# Varying a minibinder against glycine cleavage system H protein

The target was the glycine cleavage system H protein from Mandibulata, possibly just one domain of it. H protein carries a lipoyl arm that shuttles intermediates during glycine breakdown. The binding site lay across strands and neighboring loops, where acidic side chains mixed with nonpolar ones.

Target sequence: MIRIIKVTNRIWGNVNHAQRLSSNVLRFSISAVKDRYYTDKHEWIDVKDNIGTIGISDYAQDALGDVVYAELPAVGTEIKIKEECGALESVKAASELYSPASGKVIEINSQVETKPALINQSCYENGWLFKLELSSLEEIPNLMNEEQYAEFIKHDHS

Starting minibinder, 65 residues: YIRARIKIALRYIDKHAPNEKLKKKFVDKLEKYIEEQGGYDEKKNDKEGMSAFLAKLRAEIKKAQ

Each candidate made one replacement in the running best, initially this starting design. All structures and binding effects came from computed models of the complex, and none was measured.

## R11P

Binder R11, in helix 1, formed salt bridges with target E71, E84 and E96. With R11P, predicted binding came out weaker than for the running best. The variant had no reliable placement on the target. Proline removes the positive charge and tends to disrupt helices, and either effect could have mattered.

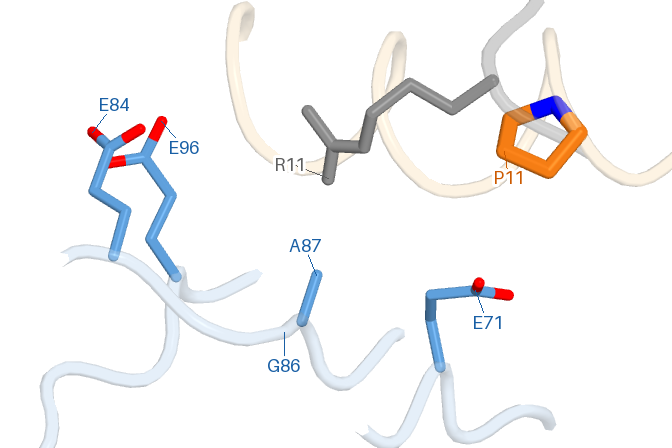
R11P near target E71, E84 and E96, with the old side chain gray, the new one orange and target residues blue. The close-ups each come from a single predicted structure, whose polar contacts are dashed; the discussion ignores those that don't recur across predictions.

## R58K

Binder R58, in helix 3, rested against target Y69 and paired with target E89. The lysine replacement was classed as reducing predicted affinity. Its binding geometry was uncertain, but since lysine keeps the charge, arginine's reach or flat guanidinium group may have been important.

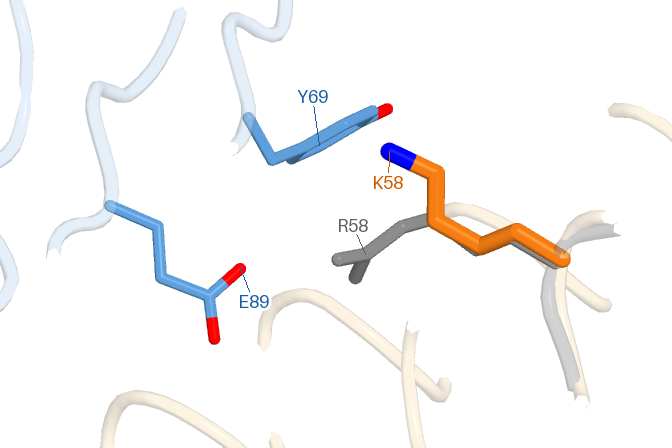
R58K laid onto the earlier design's pose, beside target Y69 and E89.

## R11M

Methionine replaced binder R11, the partner of target E71, E84 and E96. Per the model, binding moved downward relative to the running best. No dependable pose emerged. Methionine is long and flexible but neutral, suggesting that length alone could not satisfy this acidic patch.

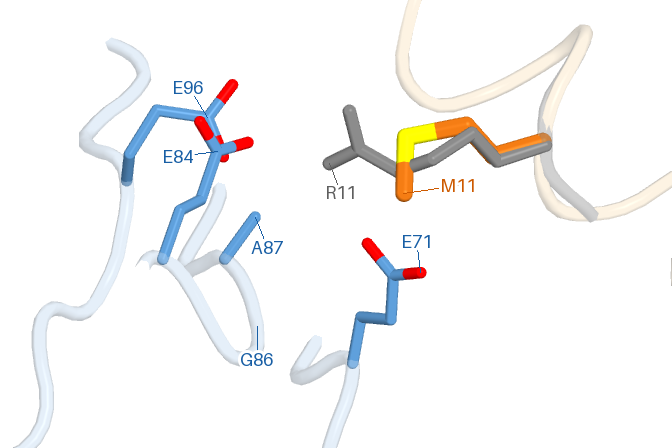
R11M superimposed on the earlier pose, near target E71, E84 and E96.

## Y12L

Binder Y12, in helix 1, lay against target Y69. The Y12L variant was predicted to bind less tightly than the running best. It could not be positioned with confidence, though leucine may have been a poor substitute for contact between aromatic rings.

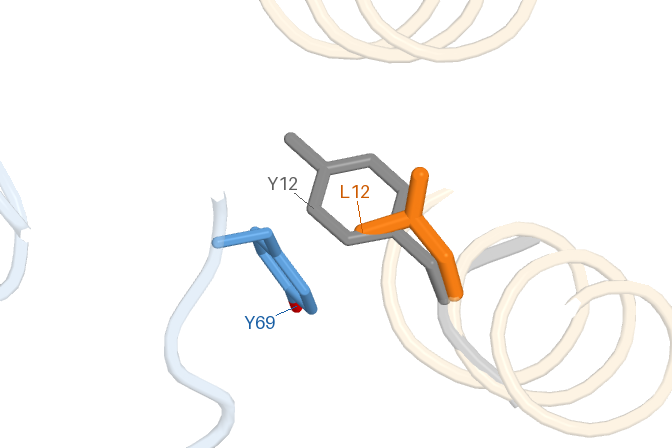
Y12L laid onto the earlier pose, next to target Y69.

## R11Q

This candidate put glutamine where binder R11 bridged to target E71, E84 and E96. With R11Q, computed binding came out weaker than for the running best. The arrangement of the complex was unclear. Glutamine can donate hydrogen bonds to carboxylates, but that apparently did not make up for the lost charge.

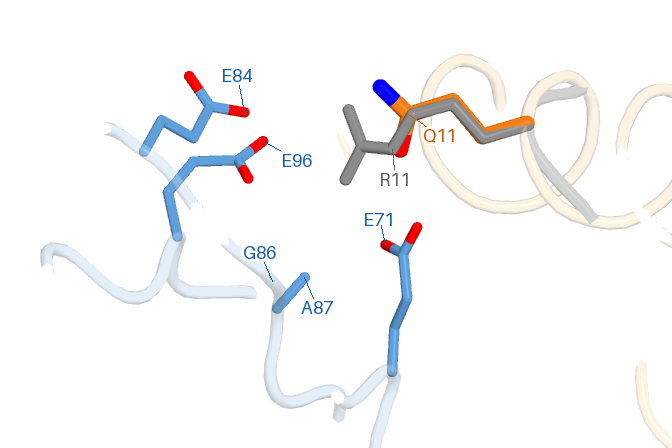
R11Q overlaid on the earlier pose, with target E71, E84 and E96.

## R11Y

Tyrosine took the place of binder R11, opposite target E71, E84 and E96. The prediction classed R11Y as affinity-reducing. Again there was no trustworthy pose, and the missing positive charge was the simplest explanation shared by these R11 variants.

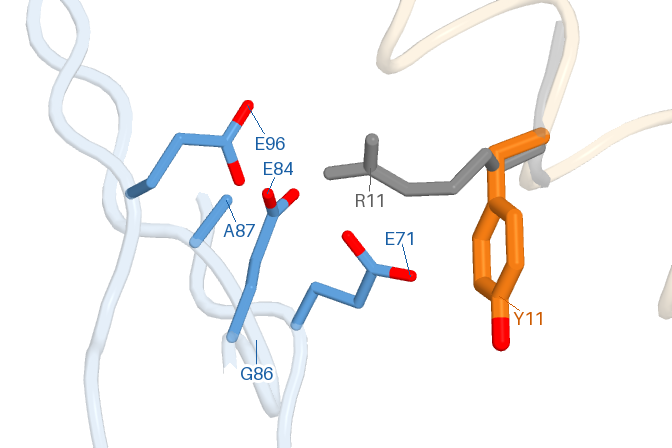
R11Y laid onto the earlier pose, near target E71, E84 and E96.

## I6V

Binder I6, in helix 1, made no consistent contact with the target. Modelled binding moved upward after I6V, and this candidate became the running best. Valine, smaller by one carbon, had no steady partner on the target either, so the contacts did not explain the gain.

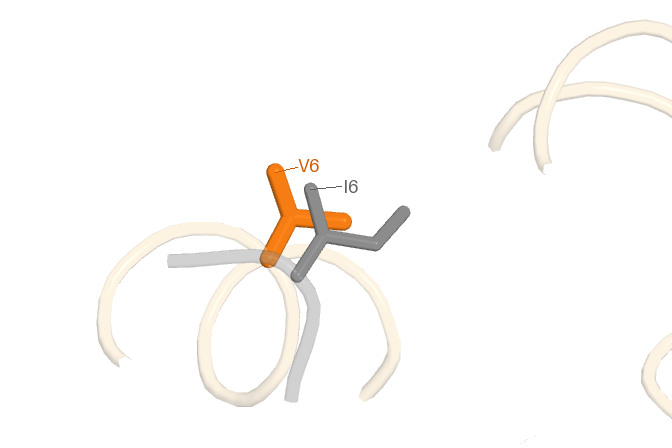
I6V, with no target residue close enough to be drawn.

## K47P

In the I6V design, binder K47 in helix 3 leaned on target K92 and hydrogen-bonded to its backbone. The K47P variant was predicted to bind less tightly than the running best.

Proline only grazed target V91, while binder Y1 gained a hydrogen bond to the backbone of target S90. Losing the hold on target K92 probably outweighed that addition.

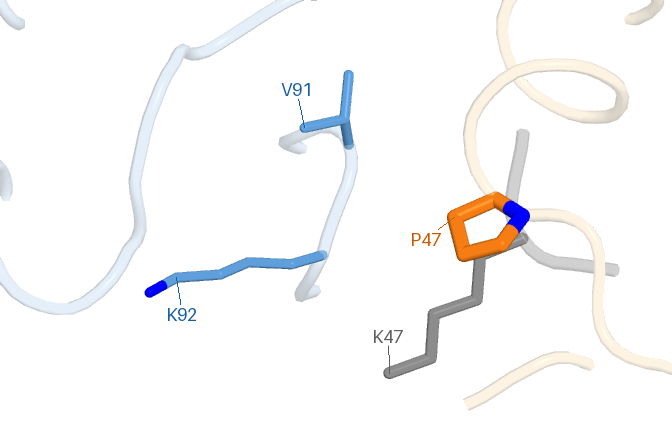
K47P beside target V91 and K92.

## Y12L in the I6V background

Leucine again replaced binder Y12, which still contacted target Y69. With Y12L, predicted binding came out weaker than for the running best.

Leucine kept contact with target Y69, but binder R11 no longer nestled against target E71. The tyrosine ring may therefore have helped position its neighbor as well as supplying surface of its own.

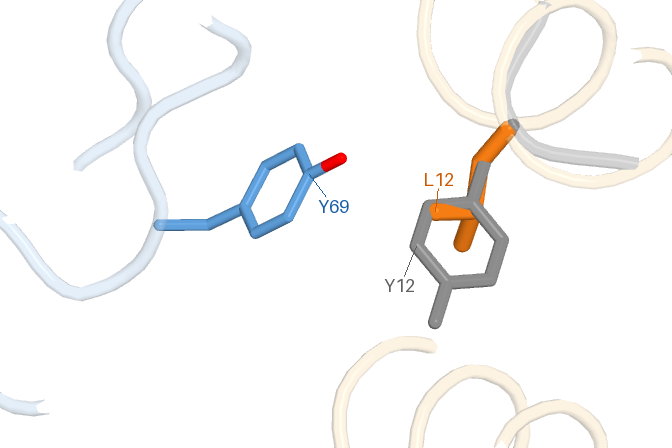
Y12L next to target Y69.

## K7R

Binder K7, in helix 1, formed salt bridges with target E84 and E96. K7R was classed as neutral for predicted affinity and was not carried forward. Arginine kept only the bridge to target E96, suggesting that either positive side chain could serve and that the link to E84 was dispensable here.

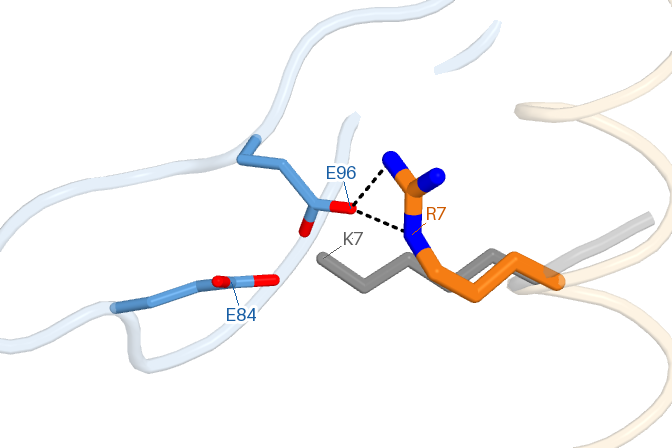
K7R with target E84 and E96.

## R5D

In the running best, binder R5 in helix 1 touched target E89 and A94, formed a salt bridge with E89 and hydrogen-bonded to the backbone of target S90. Per the model, binding after R5D moved neither clearly up nor down, and arginine stayed.

Aspartate merely brushed target A94. Binder A4 gained contact with that alanine, while binder Y1 lost its packing with target K92 and A93. These shifts did not readily explain why reversing the charge was tolerated.

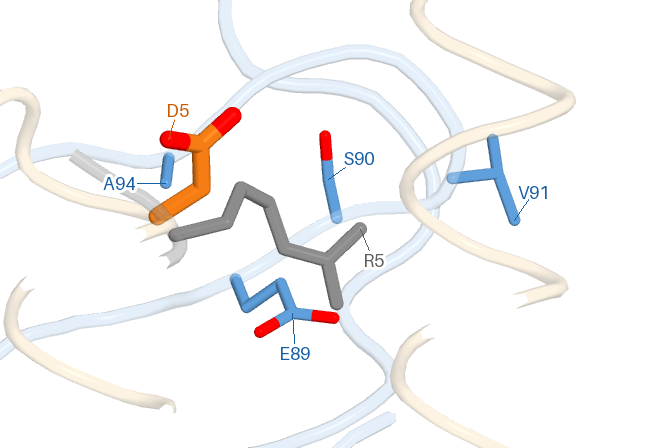
R5D near target E89, S90, V91 and A94.

## Y1S

Binder Y1, in the N-terminal loop, lay across target V91, K92 and A93 and hydrogen-bonded to the V91 backbone. The Y1S variant was predicted to bind far more tightly than the running best and took its place, retaining I6V.

Serine itself had no lasting target contact. Instead, binder R5 gained a hydrogen bond to the backbone of target V91, and binder E48 settled against the same valine. The bulky tyrosine may have obstructed a better fit around this loop, despite its own contacts.

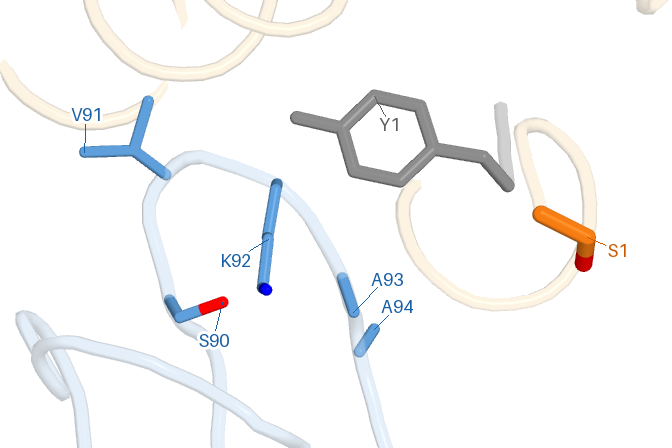
Y1S beside target S90, V91, K92, A93 and A94.

## K47P in the Y1S and I6V background

Binder K47 now rested on target K92 without the backbone hydrogen bond. With K47P, predicted binding came out about equal to the running best, and lysine was kept.

Proline preserved the contact with target K92 and had no hydrogen bond to forfeit. That may be why the same replacement fared differently in the two backgrounds.

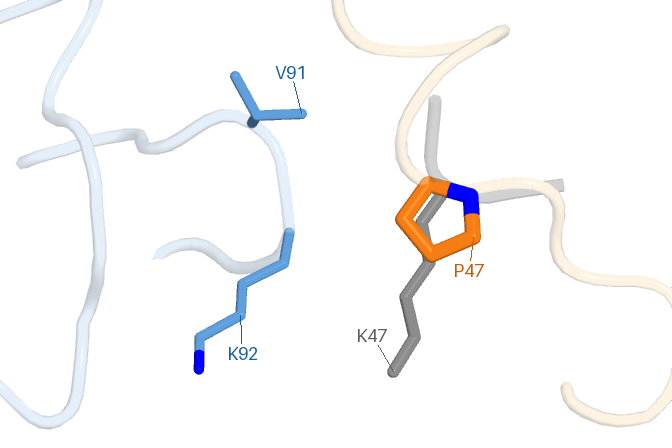
K47P near target V91 and K92.

## R11Q in the Y1S and I6V background

Binder R11 now lay against target E71 and formed salt bridges with E71 and E84. R11Q was classed as greatly reducing predicted affinity. The variant lacked a convincing placement, suggesting that the interface still depended on a positive charge at this acidic patch.

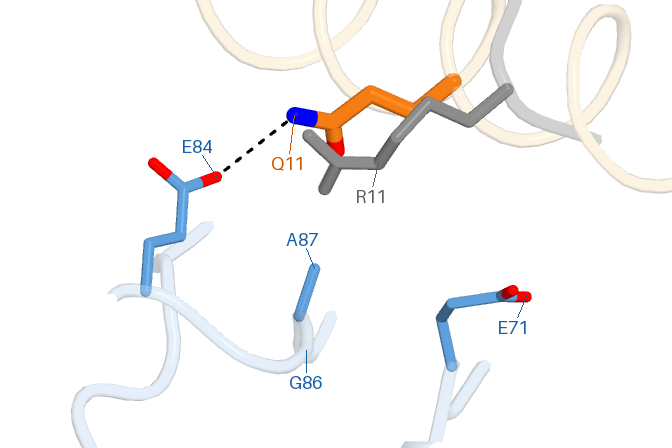
R11Q with target E71, E84, G86 and A87.

## S51L

Binder S51, in helix 3, sat against target V91. Modelled binding after S51L moved downward relative to the running best.

Leucine reached target V68, E89 and V91, but binder K47 lost its contact with target K92, as did binder E48 with target V91. The larger side chain may have propped that part of the helix away from the loop.

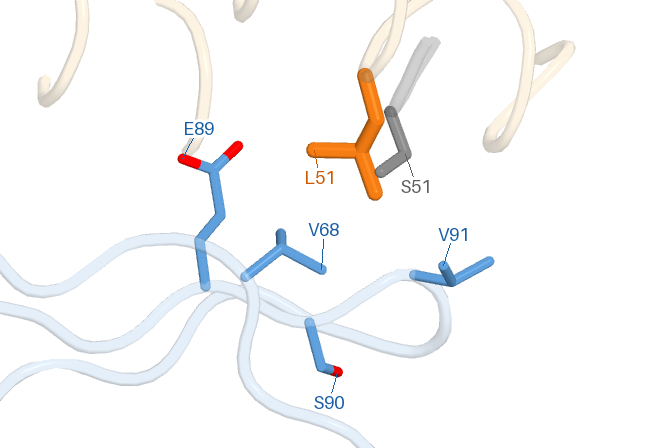
S51L among target V68, E89, S90 and V91.

## A4I

Binder A4, in helix 1, only skimmed target A94 and E96. The A4I variant was predicted to bind more tightly than the running best and was carried forward. Isoleucine packed against both target residues, probably filling space that alanine's methyl group had left open.

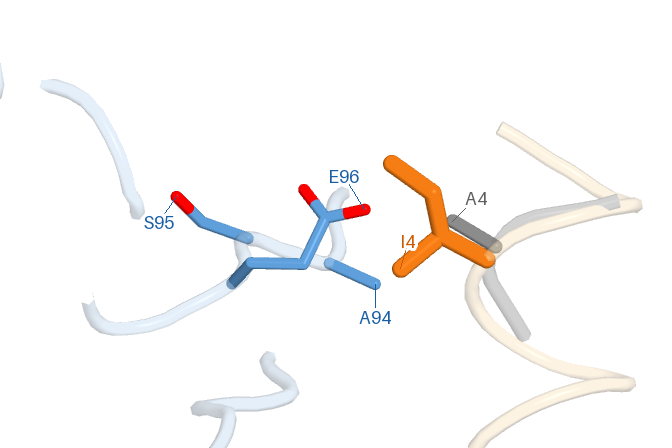
A4I beside target A94, S95 and E96.

## Y1S, A4I and I6V together

The best design overall combined Y1S, A4I and I6V. Its predicted binding was far stronger than that of the start, and its interface was modelled with confidence.

Final sequence: SIRIRVKIALRYIDKHAPNEKLKKKFVDKLEKYIEEQGGYDEKKNDKEGMSAFLAKLRAEIKKAQ

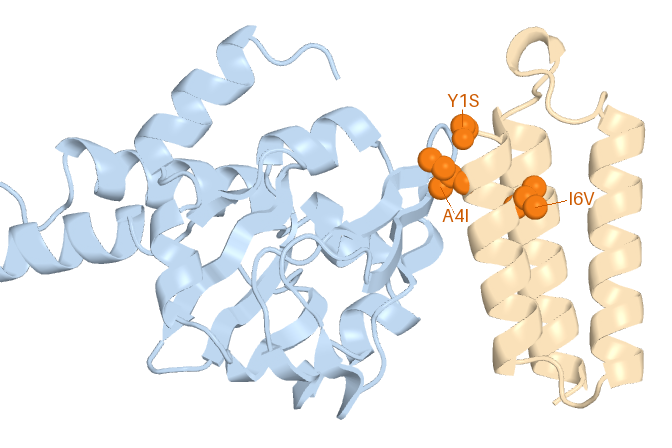
The whole final complex, with the target pale blue, the binder pale orange and side chains that differ from the start as orange spheres.

## What this target wanted from a binder

The predictions favored positive charge facing the target's glutamates. Binder R11, paired with target E71 and E84, outperformed every uncharged replacement tried. Binder position 58 preferred arginine to lysine beside target Y69 and E89, whereas position 7 accepted either near target E96. Binder R5 engaged target E89 and the S90 and V91 backbone, although aspartate was tolerated there before Y1S.

For packing, the models favored binder Y12 over leucine against target Y69, and isoleucine over alanine at binder position 4 against target A94 and E96. Binder I8 contacted target Y69 and A87 but was never varied. Valine was preferred at binder position 6, for no evident interface reason.

Around target V91 and K92, the predictions favored small side chains at binder positions 1 and 51, with binder K47 and E48 resting on the loop. They argued against bulk at those small positions, against proline at binder position 47 where it cost the K92 contacts, and above all against removing the charge of binder R11.